The target was an acyl carrier protein from Paenibacillus.

Target sequence: MSEQLKSQLHTLVGEIIEVDDFASDAHLSEELSIDSMMLIEIVARIEQRYQVKVAEELLPQMTSVDAIYSVVSGLLSGESEAAAGASE

Starting nanobody binder, numbered sequentially along the chain: EVQLAESGGGLVEPGGSLRLSCAASGRDFVLIGMGWGRQAPGKQRELVATITNGGTIDYVDSVKGRFTISRDNAKNTVYLQMNSLKPEDTAVYYCNAKVVDDSLDPVDSWGQGTQVTVSS

Predicted starting complex, target first:
Amino acid sequence: MSEQLKSQLHTLVGEIIEVDDFASDAHLSEELSIDSMMLIEIVARIEQRYQVKVAEELLPQMTSVDAIYSVVSGLLSGESEAAAGASE
Amino acid sequence: EVQLAESGGGLVEPGGSLRLSCAASGRDFVLIGMGWGRQAPGKQRELVATITNGGTIDYVDSVKGRFTISRDNAKNTVYLQMNSLKPEDTAVYYCNAKVVDDSLDPVDSWGQGTQVTVSS
Repeated sequence: MSEQLKSQLHTLVGEIIEVDDFASDAHLSEELSIDSMMLIEIVARIEQRYQVKVAEELLPQMTSVDAIYSVVSGLLSGESEAAAGASE
Repeated sequence: EVQLAESGGGLVEPGGSLRLSCAASGRDFVLIGMGWGRQAPGKQRELVATITNGGTIDYVDSVKGRFTISRDNAKNTVYLQMNSLKPEDTAVYYCNAKVVDDSLDPVDSWGQGTQVTVSS
């Protein structure tokens, strides 16, 4: 389950930034030169595909595919929002 | 692929209650929601109740106030509590899962169905 989600997110991000090969921990803005418009498009496509709502305060955390995976994984579980919402 | 196992159907008198359950299992997919549909003889299948992994619930108008959908996250299981059953609720009830597999768009997957018969 979790490996499938990360793979899907890596592909999704790669399509938008037009890069085929990059590390899942690569910093999107610093290493891959994405701007805020690209991040907004990534978020919009995630919201459409996975039928989740990404709150605006989560955007600063979405700095890499790994970070995006953590955010989206929490949204899809629903439990993470309730149980892990108290974590940092 | 997702695999869905429904249970809980049966024969009940009008006004009675039944509880359906459905467990999702398998791999190579991302589960984004579950629900129930039903198909009465000679009719098209209709969605009855849905619940997303984020907890958003929706019902068709004809069952609001009588049916309750819930989820047990630990077991990947969805339940449909059906109260105040009427003869018009007679149908095959199908578990539904909305998943993202290797395709780009979410798709619906359906179980084998469990018969619910409400008969006086």

All structures and binding outcomes here were predicted from modeled complexes, not measured.

## Mutant 1

As a result of D to L at position 28 and I to L at position 32, both in the binder's CDR1, predicted affinity decreased. The pair removed a charge and reshaped a hydrophobic side chain. Neither the start nor the mutant had a reliable binding pose, so contacts could not explain the drop.

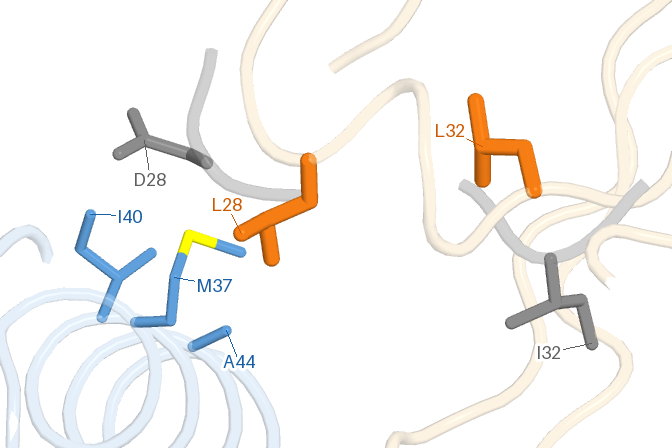
D to L at 28 and I to L at 32 near target M37, I40 and A44, with the old binder laid onto the new pose (old side chains gray, new ones orange, target residues blue). The close-ups each come from a single predicted structure, whose polar contacts are dashed; the text goes by what most predictions agree on, which may be fewer bonds.

## Mutant 2

With L to A at position 31 (CDR1) and D to N at position 101 (CDR3), the complex was predicted to form less readily. Trimming a hydrophobe and neutralizing an acid left the pose uncertain.

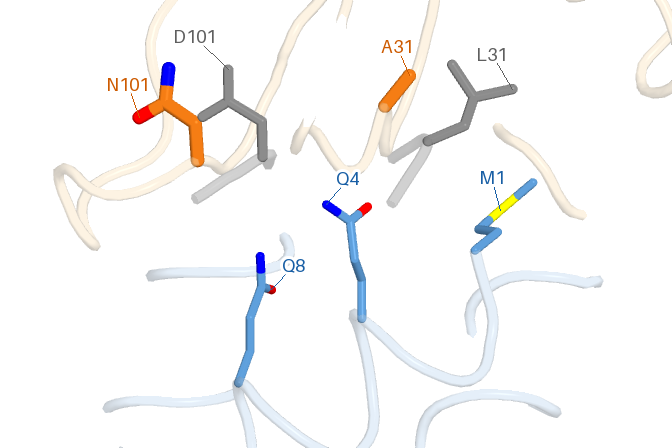
L to A at 31 and D to N at 101, with target M1, Q4 and Q8.

## Mutant 3

The binder with L to Y at position 31 (CDR1) and D to Y at position 102 (CDR3) was predicted to underperform the running best, still the starting design. Tyrosine can both pack and hydrogen bond, but no dependable interface emerged.

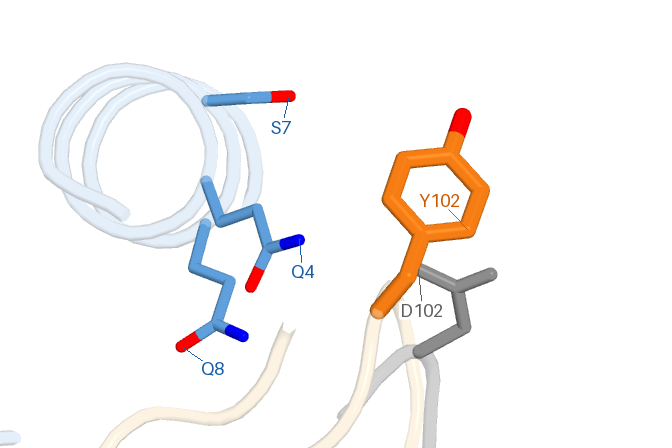
D to Y at 102, with target Q4, S7 and Q8.

## Mutant 4

After G to S at position 54 (CDR2) and K to R at position 98 (CDR3), computed affinity fell. Serine restricts the backbone more than glycine, while arginine keeps lysine's charge. The model again offered no trustworthy contacts to interpret.

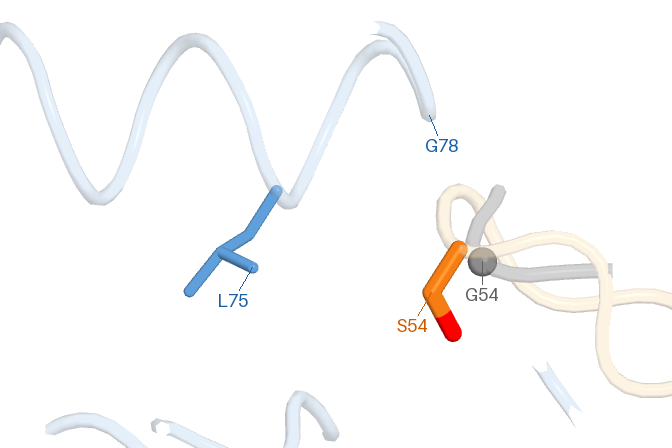
G to S at 54, with target L75 and G78.

## Mutant 5

Given N to Q at position 53 (CDR2) and P to W at position 106 (CDR3), the binder was expected to form its complex less readily. A longer amide and a bulky ring left its placement on the target unresolved.

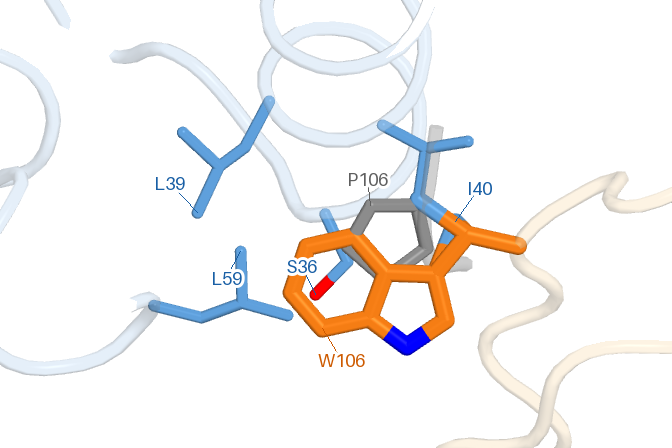
P to W at 106 near target S36, L39, I40 and L59, with the old binder laid onto the new pose.

## Mutant 6

Carrying L to I at position 31 (CDR1) and N to L at position 53 (CDR2), the binder was predicted to trail the running best. CDR2 became more hydrophobic, but the pose stayed uncertain and the starting design was kept.

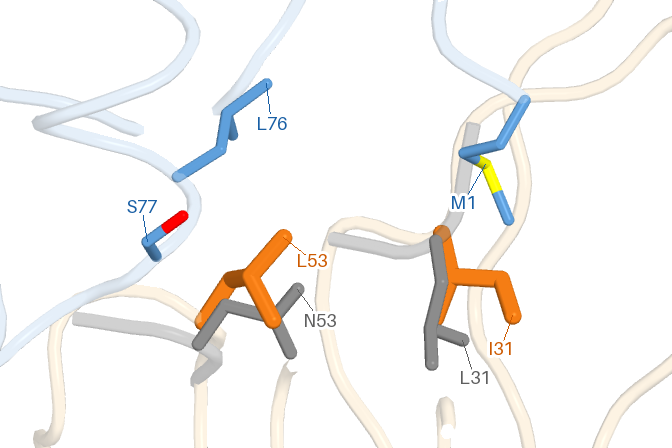
L to I at 31 and N to L at 53, with target M1, L76 and S77.

## Mutant 7

As a result of N to F at position 53 (CDR2) and K to R at position 98 (CDR3), predicted affinity increased. A well-defined pose appeared, in which binder F53 packed against target L76, a helical residue, and binder R98 just grazed target Q51, in a loop.

A phenyl ring offers leucine a broad nonpolar face that asparagine lacks. That made F53 the likelier contributor, especially as R98 had not settled the pose in mutant 4, though neither was tested alone. Both mutations were carried forward.

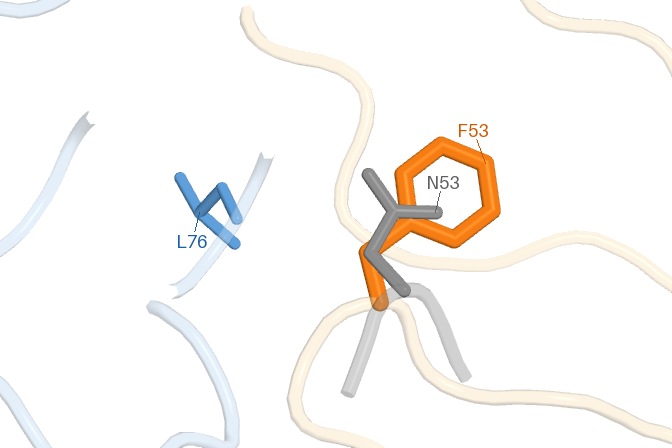
N to F at 53, with target L76.

## Mutant 8

With F to Y at position 29 (CDR1) and L to V at position 104 (CDR3), the complex was predicted to form about as readily. Either ring at 29 only brushed target M1 and Q4. Binder L104 had packed on target Q8 and hydrogen bonded through its backbone to target R49, whereas V104 merely skimmed R49. Binder V100 also lost its packing on Q8. Those contacts seemed dispensable in this combination, and the running best stayed.

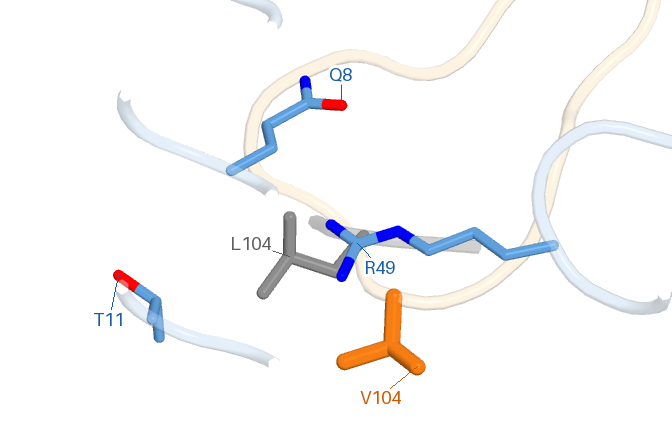
L to V at 104, with target Q8, T11 and R49.

## Mutant 9

The binder with V to Q at position 30 and I to L at position 32, both in CDR1, was predicted to underperform the running best by a wide margin. Binder V30 had packed against target Q4, L5 and Y50, and binder I32 against target Y50, Q51 and L76. The mutant had no reliable pose. Glutamine may have been too long and polar beside L5 and Y50, or leucine's different branching may have spoiled the fit at 32.

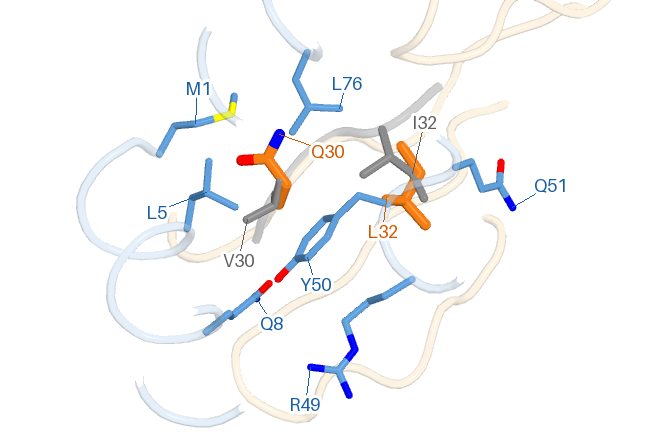
V to Q at 30 and I to L at 32, laid onto the earlier pose, with target L5, Y50, Q51 and L76.

## Mutant 10

Following V to Y at position 30 and L to I at position 31, both in CDR1, computed affinity dropped steeply. The pose again became uncertain. Binder L31 had only a glancing contact with target M1, so suspicion fell on replacing the well-packed V30. Together with mutant 9, this suggested that the spot against target L5 and Y50 had little room for a larger side chain.

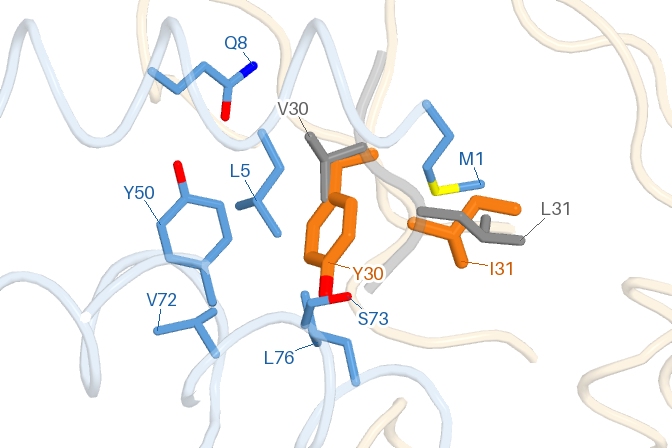
V to Y at 30 and L to I at 31, laid onto the earlier pose, with target M1, L5, Y50 and L76.

## Mutant 11

With L to S at position 104 and P to Q at position 106, both in CDR3, the complex was expected to form more readily. Binder P106 had simply packed on target R49, but Q106 hydrogen bonded to the backbone of target Q48 and R49. Glutamine's amide can donate to the carbonyls left exposed near a helix end, which proline cannot do.

Binder S104 packed on R49, giving up leucine's contact with target Q8 and the backbone bond to R49. Elsewhere, binder D101 gained a backbone hydrogen bond to Q8, and binder D102 lost its bond to target Q4. The credit could not be divided, and both mutations entered the running best.

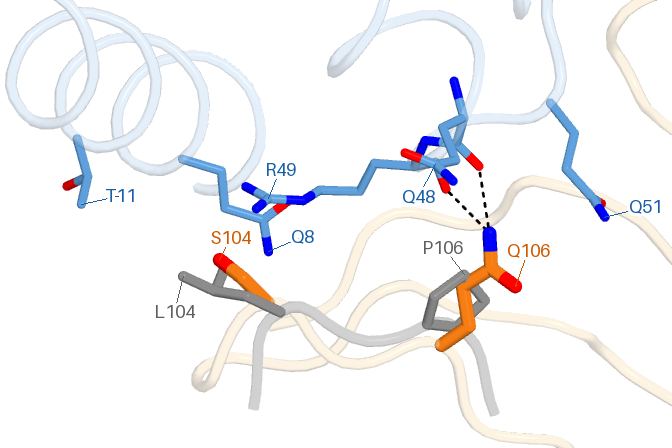
L to S at 104 and P to Q at 106, with target Q8, Q48, R49 and Q51.

## Mutant 12

The binder with I to W at position 32 (CDR1) and S to T at position 104 (CDR3) was predicted to fall far behind the running best. No convincing pose remained. Tryptophan was probably too bulky for the place binder I32 had filled against target Y50, Q51 and L76. Threonine added only a methyl beside target R49, and the similarly shaped valine had been tolerated at 104, so it was the weaker suspect.

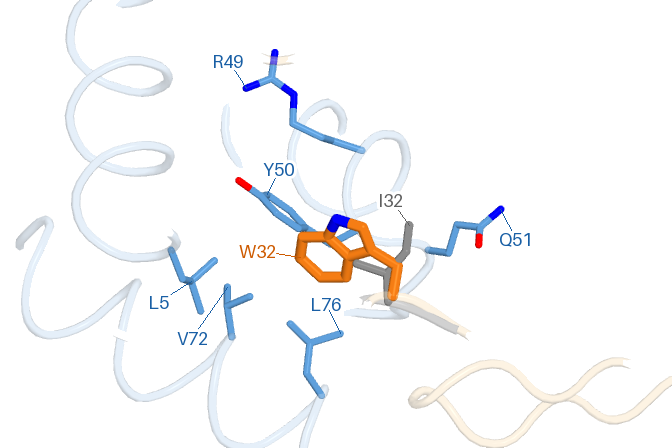
I to W at 32, laid onto the earlier pose, with target Y50, Q51 and L76.

## Mutant 13

As a result of F to L at position 29 (CDR1) and V to L at position 100 (CDR3), predicted affinity decreased sharply. The model could no longer place the binder reliably. Binder F29 had only brushed target M1 and Q4, while binder V100 had packed against target Q8, R49 and Y50 and hydrogen bonded to Q8 through its backbone. Leucine's extra reach may have crowded that site, though the mutation at 29 could have contributed.

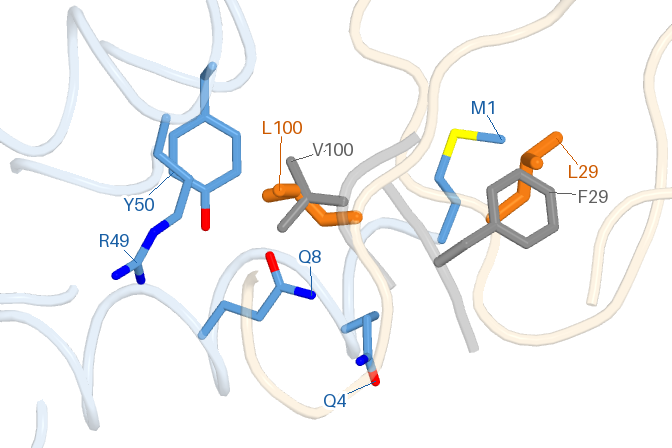
F to L at 29 and V to L at 100, laid onto the earlier pose, with target Q4, Q8, R49 and Y50.

## Mutant 14

Given F to Y at position 53 (CDR2) and D to E at position 101 (CDR3), the binder was predicted to form its complex far less readily. Yet binder Y53 still packed on target L76, and binder E101 kept the backbone bond to target Q8. Binder S104 lost its packing on target R49, while binder D102 and Q106 gained hydrogen bonds to target Q4 and Q51, respectively. The added hydroxyl or the longer acid may have been awkward to accommodate, but the contacts did not account for so large a loss.

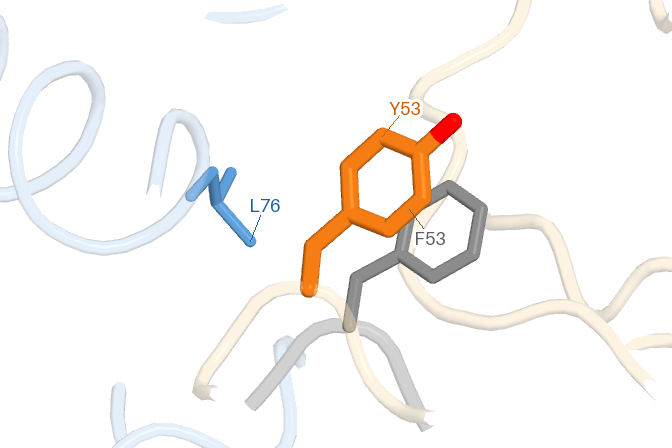
F to Y at 53, with target L76.

## Mutant 15

The binder with F to P at position 29 (CDR1) and D to E at position 102 (CDR3) was predicted to outbind the running best. Both new residues only grazed target Q4, and the faint contacts of F29 with target M1 and D102 with target Q8 disappeared.

The visible gain was at binder D28, which now packed on target S2 and hydrogen bonded to both S2 and the backbone of target E3. An acid suits the start of a helix, where backbone NH groups are exposed. Proline may have held the neighboring D28 in position, although E102 could not be ruled out. Both mutations were kept.

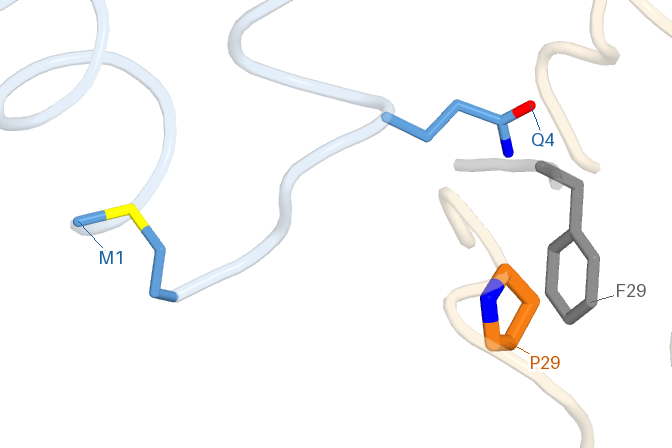
F to P at 29, with target M1 and Q4.

## Mutant 16

After T to I at position 56 (CDR2) and R to K at position 98 (CDR3), computed affinity held about steady. Neither residue at 56 made a lasting target contact, and lysine grazed target Q51 just as arginine had. Arginine therefore seemed unnecessary, which supported F53 as the main contributor in mutant 7. The running best was unchanged.

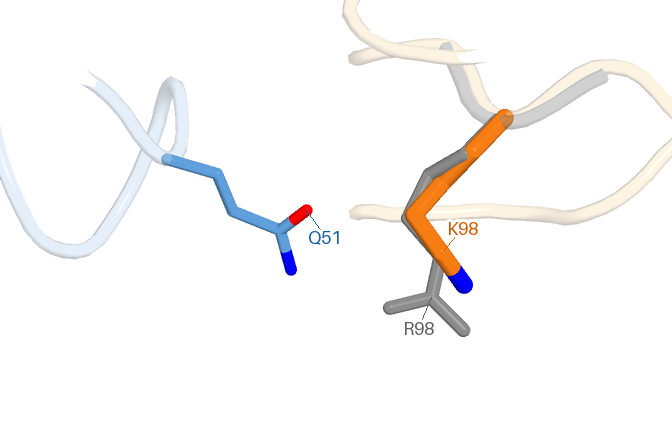
R to K at 98, with target Q51.

## Mutant 17

With T to I at position 56 (CDR2) and V to I at position 99 (CDR3), the complex was expected to form about as readily. Neither position engaged the target consistently before or after, so the added hydrophobic surface presumably had nothing to bury against. Neither mutation was kept.

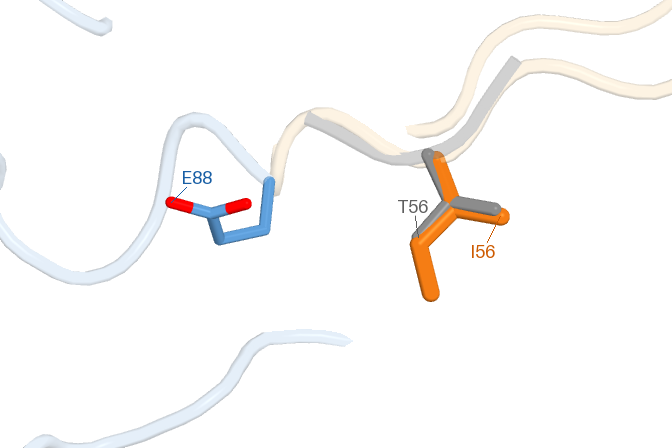
T to I at 56, with target E88.

## Mutant 18

Carrying P to L at position 29 (CDR1) and V to A at position 100 (CDR3), the binder was predicted to underperform the running best badly. The pose lost its definition. Alanine probably left a gap where binder V100 had met target Q8, R49 and Y50, and replacing P29, which only grazed target Q4, may have loosened CDR1. This mutant shared L29 with mutant 13, so the case for an exact fit at 100 remained an inference.

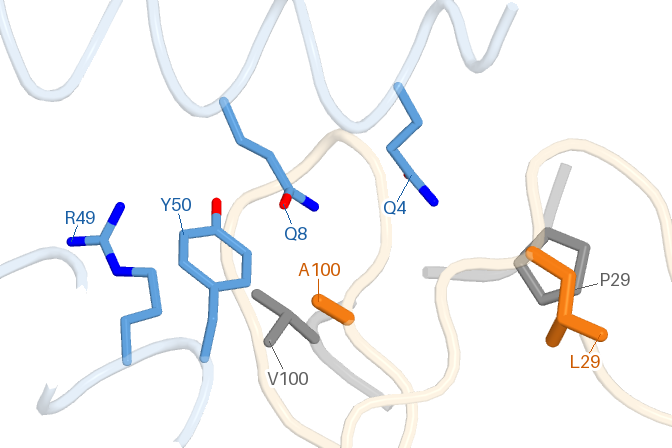
P to L at 29 and V to A at 100, laid onto the earlier pose, with target Q4, Q8, R49 and Y50.

## Mutant 19

As a result of F to S at position 53 (CDR2) and E to D at position 102 (CDR3), predicted affinity decreased greatly. Binder S53 still touched target L76, but the binder's framework residue R71 lost its hydrogen bond to the L76 backbone. Either acid at 102 only skimmed target Q4, and D102 had been present in earlier well-posed designs. The likelier cause was thus serine, which covers much less of L76 than a phenyl ring does.

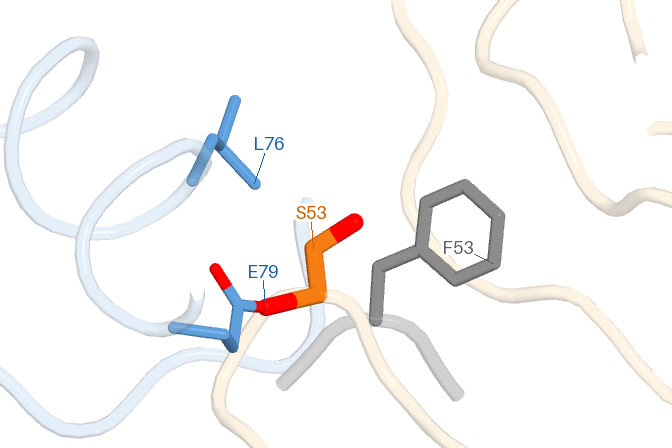
F to S at 53, with target L76 and E79.

## The overall best and what the target wants

Mutant 15 was the overall best, with a confidently modeled interface and far better predicted binding than the start. It carried F to P at position 29, N to F at 53, K to R at 98, D to E at 102, L to S at 104 and P to Q at 106.

Final sequence: EVQLAESGGGLVEPGGSLRLSCAASGRDPVLIGMGWGRQAPGKQRELVATITFGGTIDYVDSVKGRFTISRDNAKNTVYLQMNSLKPEDTAVYYCNARVVDESSDQVDSWGQGTQVTVSS

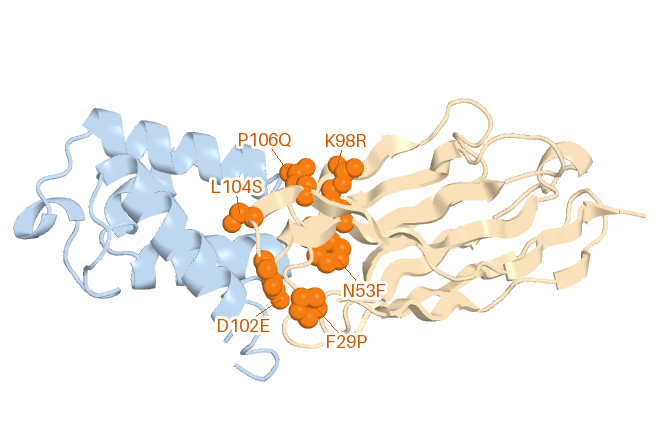
The whole final complex, with the target pale blue, the binder pale orange and side chains that differ from the start as orange spheres.

The predictions favored compact, branched hydrophobes around target Y50: binder V30 toward L5, I32 toward L76, and V100 toward Q8 and R49. They also favored phenylalanine at binder position 53 against target L76, with binder T52 packing on target Q51 and binder R71 bonding to the L76 backbone and resting on target S77.

Around that core, they favored polar groups able to reach the target's backbone. Binder D28, next to P29, engaged target S2, E3 and Q4, while binder Q106 bonded to target Q48 and R49, with the small S104 also against R49. The binder's own backbone at 100 and 101 held target Q8. Binder positions 56, 98 and 99 tolerated the substitutions tried.

Since every mutation came in a pair, the warnings are provisional. The predictions argued against resizing or reshaping binder V30, I32 and V100, against leucine at 29, and against trading F53 for serine or tyrosine (the latter paired with E101). They favored a close nonpolar fit with hydrogen bonds at its edges, and did not reward extra bulk in the core.